Engineer: A methionine on a strand of the target sits in the middle of this site. The target is bacterial adenylosuccinate synthetase, and the binder is a 69-residue minibinder.

Target sequence: MWFYAVVARYSAMIGGIDRWALMKMDVLDGFETIKVCVAYECDGERIDSVPASISKFARCKPVYEEFKGWNCSTREATSFEELPVQAQKYVRWIEELTRVPVSILSVGPNRTHTIVLDV

Starting binder: MKYRERKYKNIVVDMIEDGDEITGVIFRKESPDGKKFEVLVNVVDPTDKELEEMVDKARFLFEILLNRQ

Modelled complex:
Amino acid sequence: MWFYAVVARYSAMIGGIDRWALMKMDVLDGFETIKVCVAYECDGERIDSVPASISKFARCKPVYEEFKGWNCSTREATSFEELPVQAQKYVRWIEELTRVPVSILSVGPNRTHTIVLDV
Amino acid sequence: MKYRERKYKNIVVDMIEDGDEITGVIFRKESPDGKKFEVLVNVVDPTDKELEEMVDKARFLFEILLNRQ
């Protein structure tokens, strides 16, 4: 399963985004490893941004870092602290990669599966 | 890799594509005071029904974000 941190950071930079909400976090519950795109390799060069050229971006290949998954259900968590520790670390890592705080997590289809963070 | 932008009930939806697959969806909304919020969704090739459900959930999450201002 992929998350494109480079694209999310680019979107936040261009749009001036103040806060994220992460939806469908429970989709990650079953993965041994989670892959996050942290850079692109374009024409033999590693870059950590989205290139402005559409044709260059089309030639880019994602560079992934792997993150160890938690292999347990997050749907029962009602607060950030009730999440598996590895899931907590994942959220903080996304904040670090994107430089935007996460204010809300969704861990299931119902409105009750919503975790609000104190940011 | 491409973005594909749509509007859906006053929410801007960006679809992130890798080849023929949609590999991510971002919903965007601006508050009346100019603050900008995004909802990030991990998804692969959502159906139109799945997109509608995600949009409805994103509207709910945006209400929470706006009310915590």

How do they meet?

Analyst: The binder's fourth strand pairs with the target strand carrying that methionine, M23, and the binder's helix lies alongside. All structures and outcomes here are computed predictions, with no experimental measurement behind them.

Engineer: What does V39E do, in the binder's fourth strand?

Analyst: It is expected to reduce affinity sharply. V39 rests against the target's A21 and M23, and with glutamate the binder has no reliable placement. A charge is probably costly against these nonpolar side chains.

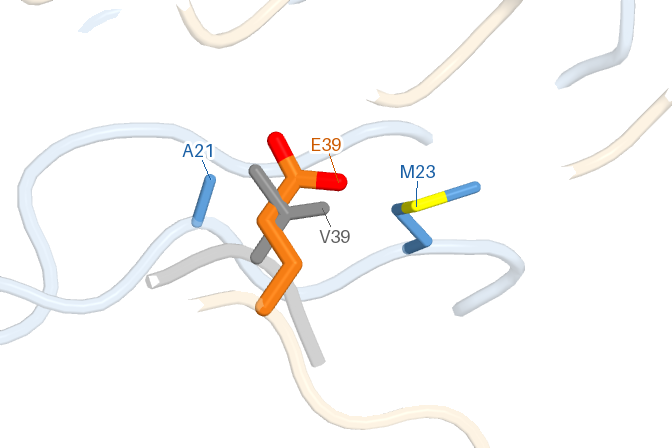
V39E beside target A21 and M23, with the old side chain gray, the new one orange and target residues blue. Only one of the repeated predictions is pictured each time, with dashes for its possible hydrogen bonds; some don't hold up in repeat predictions, and the text doesn't count them.

Engineer: And M1Y, at the binder's N-terminus?

Analyst: Predicted affinity stays about the same. Methionine touches the target's Y4, Y40 and F57, while tyrosine touches V7 and F57. One hydrophobic arrangement seems to replace another, so the starting design remains the running best.

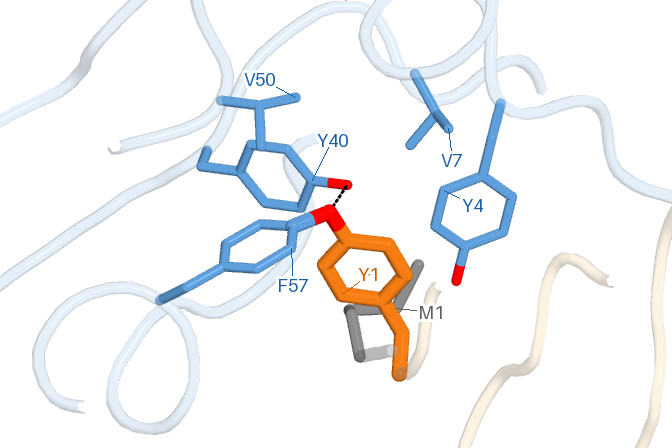
M1Y with target Y4, V7, Y40 and F57.

Engineer: What about K57S/I64F in the helix?

Analyst: That pair is expected to reduce affinity. K57 lies against the target's M23 and hydrogen-bonds to S106 and the G108 backbone, while I64 meets target I104. The variant has no dependable binding geometry. Serine may be too short or phenylalanine too bulky, but their effects cannot be separated.

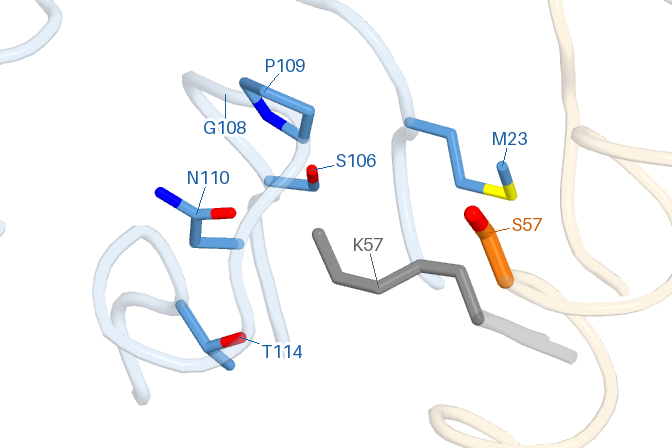
K57S with target M23, S106 and G108.

Engineer: How does K2L fare, in the first strand?

Analyst: No real change in affinity is expected. Lysine and leucine both only graze the target's F57, so the added hydrophobicity apparently has little to work with.

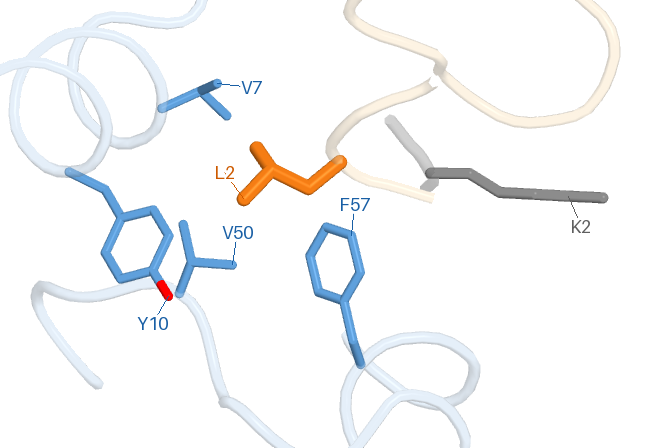
K2L near target V7, Y10 and F57.

Engineer: And L61W, in the helix?

Analyst: Expect a large reduction in affinity. L61 makes only light contact with the target's A21, M23, I104 and T114, yet tryptophan leaves the complex without a credible arrangement. Light contact need not mean spare room, and the large ring probably does not fit.

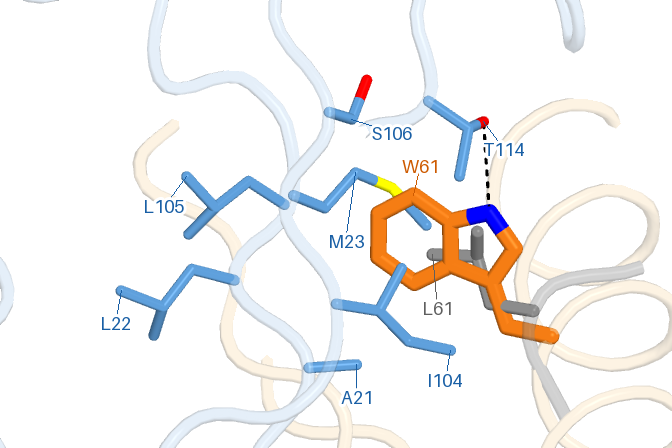
L61W among target A21, M23, I104 and T114.

Engineer: What happens with D18S/V39L?

Analyst: Together they are expected to reduce affinity greatly. The binder's D18, in the second strand, hydrogen-bonds to target Y4, and V39 covers target A21 and M23. No convincing pose emerges for the variant. Losing that bond or changing the shape at 39 could be responsible.

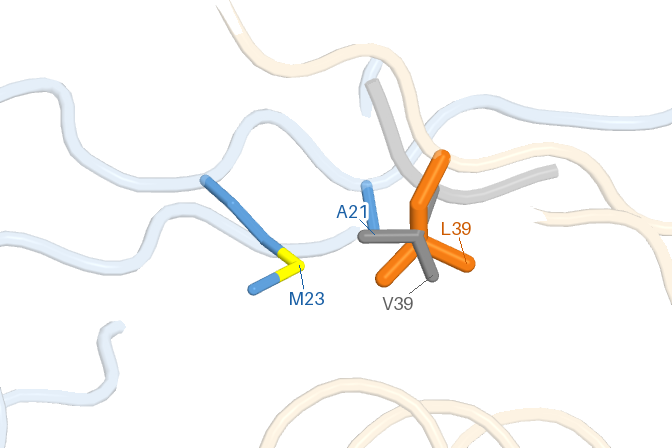
V39L with target A21 and M23.

Engineer: And V39I?

Analyst: This mutation is expected to enhance affinity, and it becomes the running best. Isoleucine keeps the contacts with target A21 and M23. It shares valine's strand-friendly beta branching, which leucine lacks, and its extra carbon may fill the space better. Elsewhere, binder Y3 gains contact with target F57, though some hydrogen bonds disappear, including that from binder D18 to Y4.

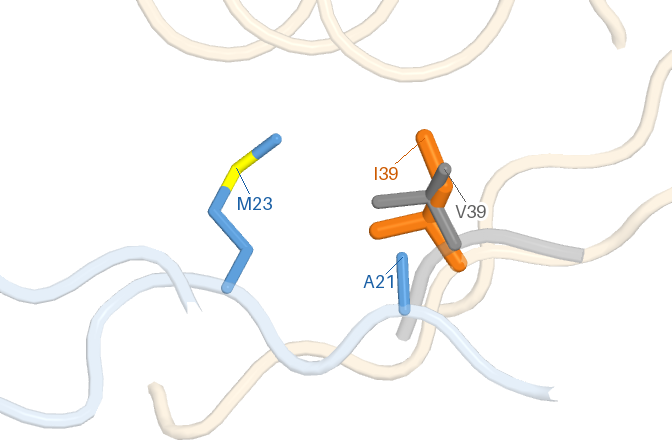
V39I with target A21 and M23.

Engineer: What does A58E do in the binder's helix?

Analyst: Affinity is expected to fall steeply. The alanine just brushes target M23, and with glutamate the binder's position becomes uncertain. A longer, charged side chain likely crowds this nonpolar spot.

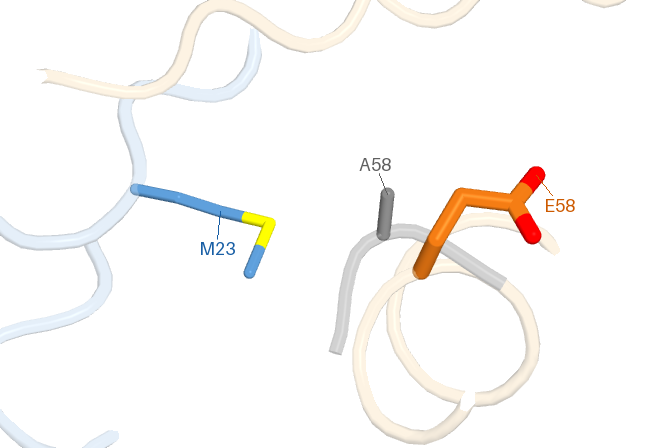
A58E beside target M23.

Engineer: And L40E, in the fourth strand?

Analyst: It is expected to reduce affinity substantially. L40 sits among the target's F3, A8, W20 and L22. Glutamate keeps the backbone hydrogen bonds to A21 and M23 but loses contact with A8 and W20. Strand pairing apparently cannot make up for a charge in this hydrophobic pocket.

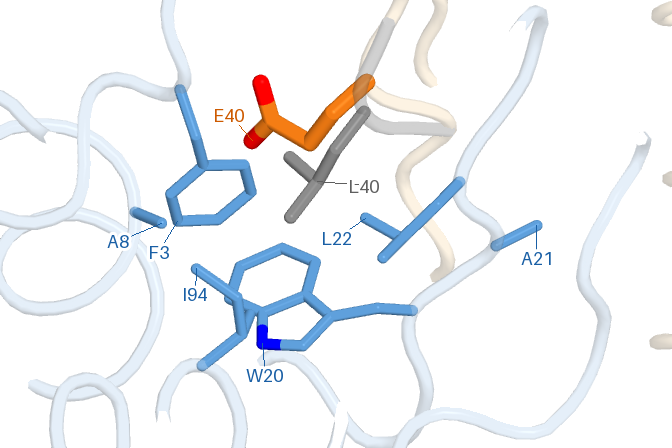
L40E with target F3, A8, W20 and L22.

Engineer: What about K35H, earlier in that strand?

Analyst: Affinity is expected to hold roughly level. K35 forms a salt bridge with the target's D18, whereas histidine makes no lasting target contact. That bridge seems to contribute little, as is common for ion pairs exposed to water.

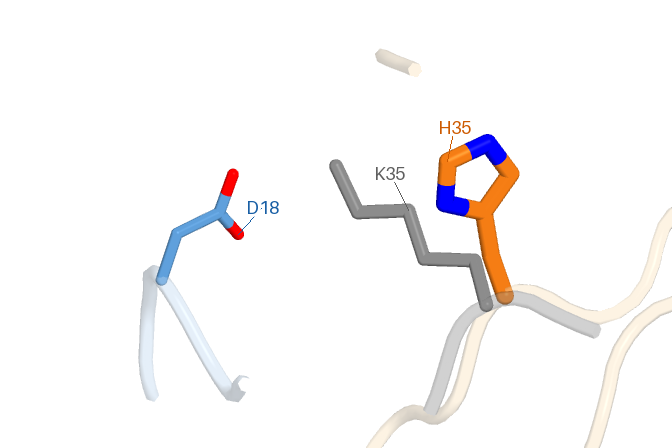
K35H near target D18.

Engineer: How does L40Q/V41L do?

Analyst: A large loss of affinity is predicted. Glutamine hydrogen-bonds to the target's Y4 backbone but gives up A8, W20 and L22. Leucine at 41 keeps target M23 and loses K24. Either mutation may contribute, though the result agrees with L40E in suggesting that the pocket disfavors polar groups.

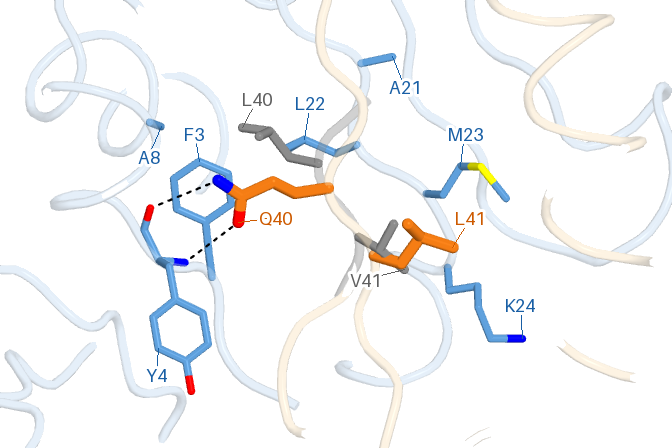
L40Q/V41L with target F3, Y4, A8, L22, M23 and K24.

Engineer: And E38G, in the same strand?

Analyst: It is expected to enhance affinity and joins V39I in the running best. Glutamate hydrogen-bonds to target S11 and touches I17 and W20. Glycine gives those up but forms backbone hydrogen bonds with target R19 and A21. Binder D14 now bonds to S11, and binder I26 reaches A8 and W20. Removing the side chain plausibly lets the surfaces settle closer.

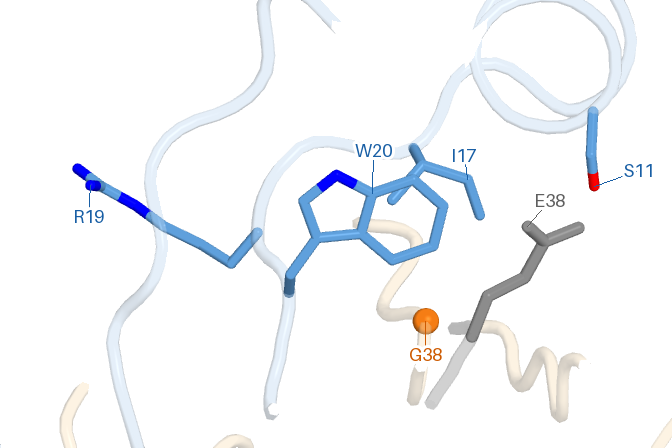
E38G with target S11, I17, R19 and W20.

Engineer: What comes of F60P/L61E in the helix?

Analyst: The pair is expected to reduce affinity severely. F60 lies against target R111, a contact proline loses. Glutamate at 61 forms a salt bridge with R111 but abandons leucine's contact with target M23. Proline may distort the helix, and the charge may disrupt hydrophobic packing, so neither can be singled out.

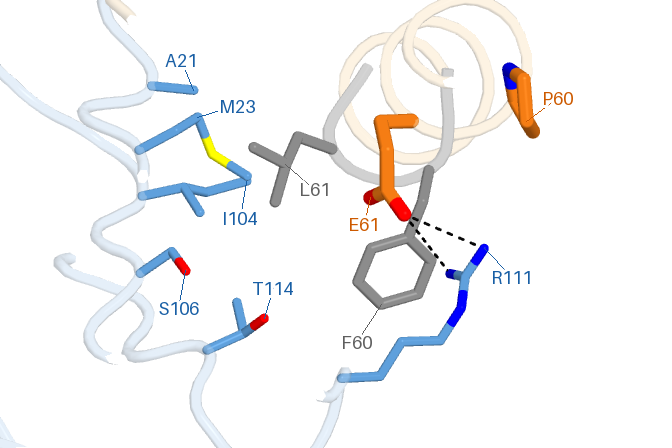
F60P/L61E with target M23, I104 and R111.

Engineer: And I16Y/R68L?

Analyst: These are expected to enhance affinity, and both enter the running best. In the second strand, isoleucine touches target Y4 and V7, while tyrosine touches V7 and F57, offering one aromatic ring to another. At the helix's end, leucine keeps arginine's contact with target V116 but loses its hydrogen bond to the L117 backbone. Both suit nonpolar partners, but their shares of the gain are unknown.

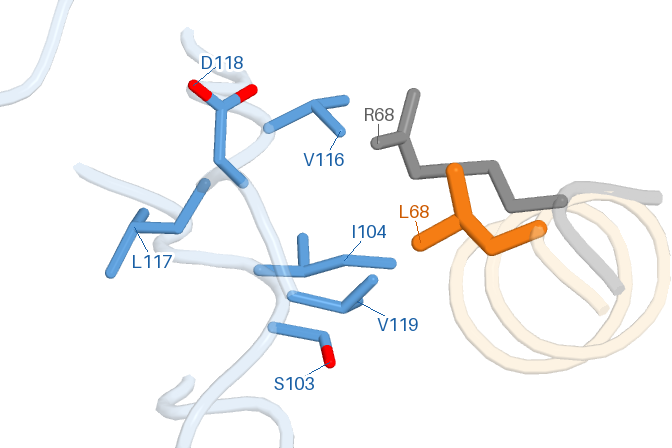
R68L with target I104, V116 and L117.

Engineer: What about Y16L/K57E?

Analyst: Here the mutations are expected to reduce affinity. Leucine still touches target V7 and F57 and adds Y4. Glutamate keeps target M23 and S106, trading the G108 backbone bond for a salt bridge with K24. Binder L40 and V41 lose their contacts with target A8 and K24, respectively. The contacts alone do not settle which mutation costs more.

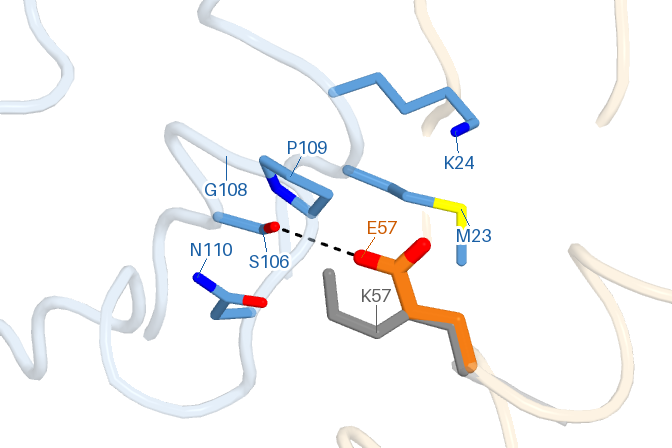
K57E with target M23, K24, S106 and G108.

Engineer: How does G24Q fare, in the third strand?

Analyst: It leaves expected affinity essentially unchanged. Glycine has no consistent target contact, while glutamine reaches target F3 and Y4 and hydrogen-bonds to the Y4 backbone. However, binder N42 loses its bonds to the target's M23 and K24 backbone, which may cancel the gain.

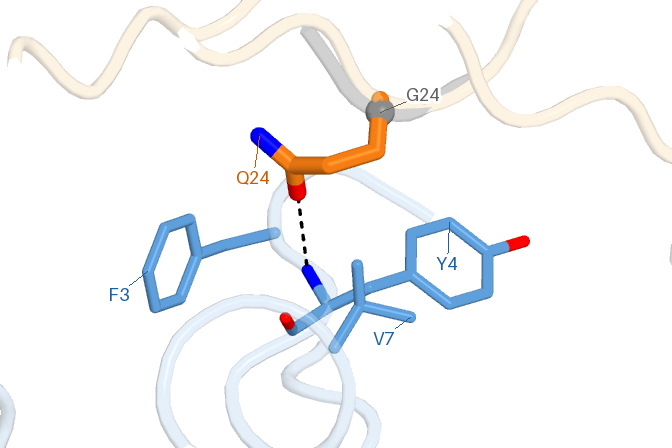
G24Q with target F3, Y4 and V7.

Engineer: And K57E by itself?

Analyst: Little change in affinity is expected. Glutamate retains target M23 and S106 while losing the G108 bond, so neither that bond nor the positive charge seems essential. This points to Y16L, alone or in combination, as the source of the loss with Y16L/K57E.

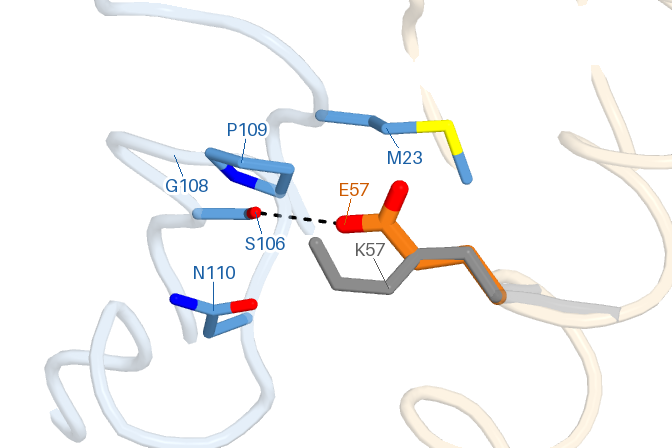
K57E with target M23, S106 and G108.

Engineer: What does K35Y/M54V do?

Analyst: It is expected to reduce affinity markedly. Lysine at 35 now only skims target D18, whereas tyrosine rests against D18 and R19. In the helix, M54 spans target M23 and K24, but the shorter valine reaches only M23. Since K35H is tolerated, M54V is a plausible cause, though tyrosine could also do harm.

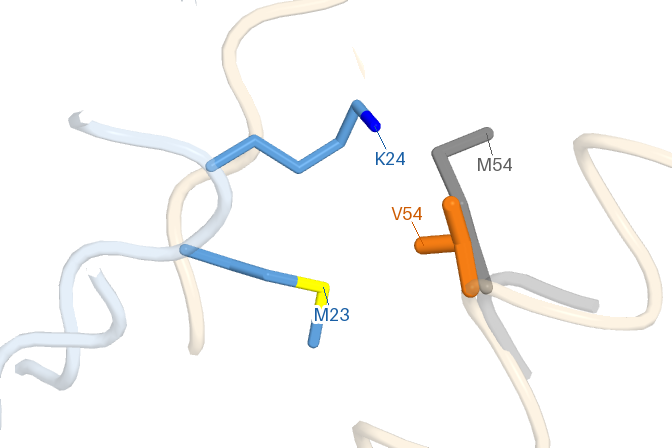
M54V with target M23 and K24.

Engineer: Which design comes out best overall?

Analyst: The one carrying I16Y/E38G/V39I/R68L. It has a confidently modelled interface and is expected to enhance affinity greatly over the start.

Final binder: MKYRERKYKNIVVDMYEDGDEITGVIFRKESPDGKKFGILVNVVDPTDKELEEMVDKARFLFEILLNLQ

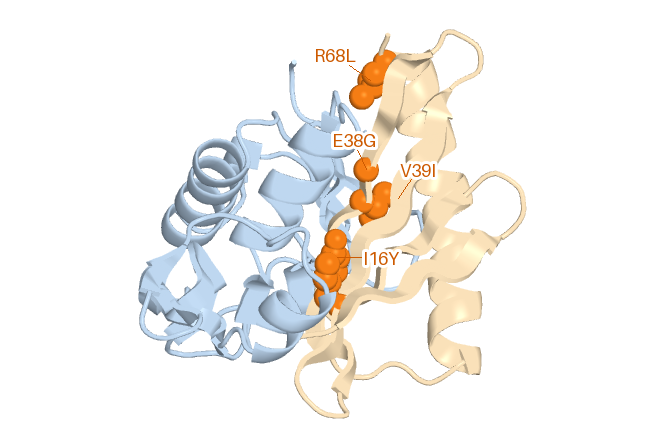
The final complex, with the target pale blue, the binder pale orange and the side chains that differ from the start as orange spheres.

Engineer: So what does this target want from a binder?

Analyst: The predictions favor a strand that pairs with the target's backbone from D18 to M23, with hydrophobic side chains on both faces. On the binder, that means glycine at 38 to allow a close approach, beta-branched isoleucine at 39 against target A21 and M23, and leucine at 40 in the pocket of F3, A8, W20 and L22. Binder V41, M54, A58 and L61 complete a snug, nonpolar surround for target M23.

Farther out, they favor tyrosine at 16 against target V7 and F57, together with leucine at 68 against V116, while binder I64 and L65 cover target I104. Binder positions 1, 2, 24, 35 and 57 each tolerate a substitution with no clear benefit.

They disfavor negative charge at 39, 40 and 58 and a bulky ring at 61. On the weaker evidence of paired mutations, also avoid glutamine at 40, a shorter side chain at 54, proline at 60 and glutamate at 61. In these models, a new salt bridge or hydrogen bond does not make up for lost hydrophobic fit.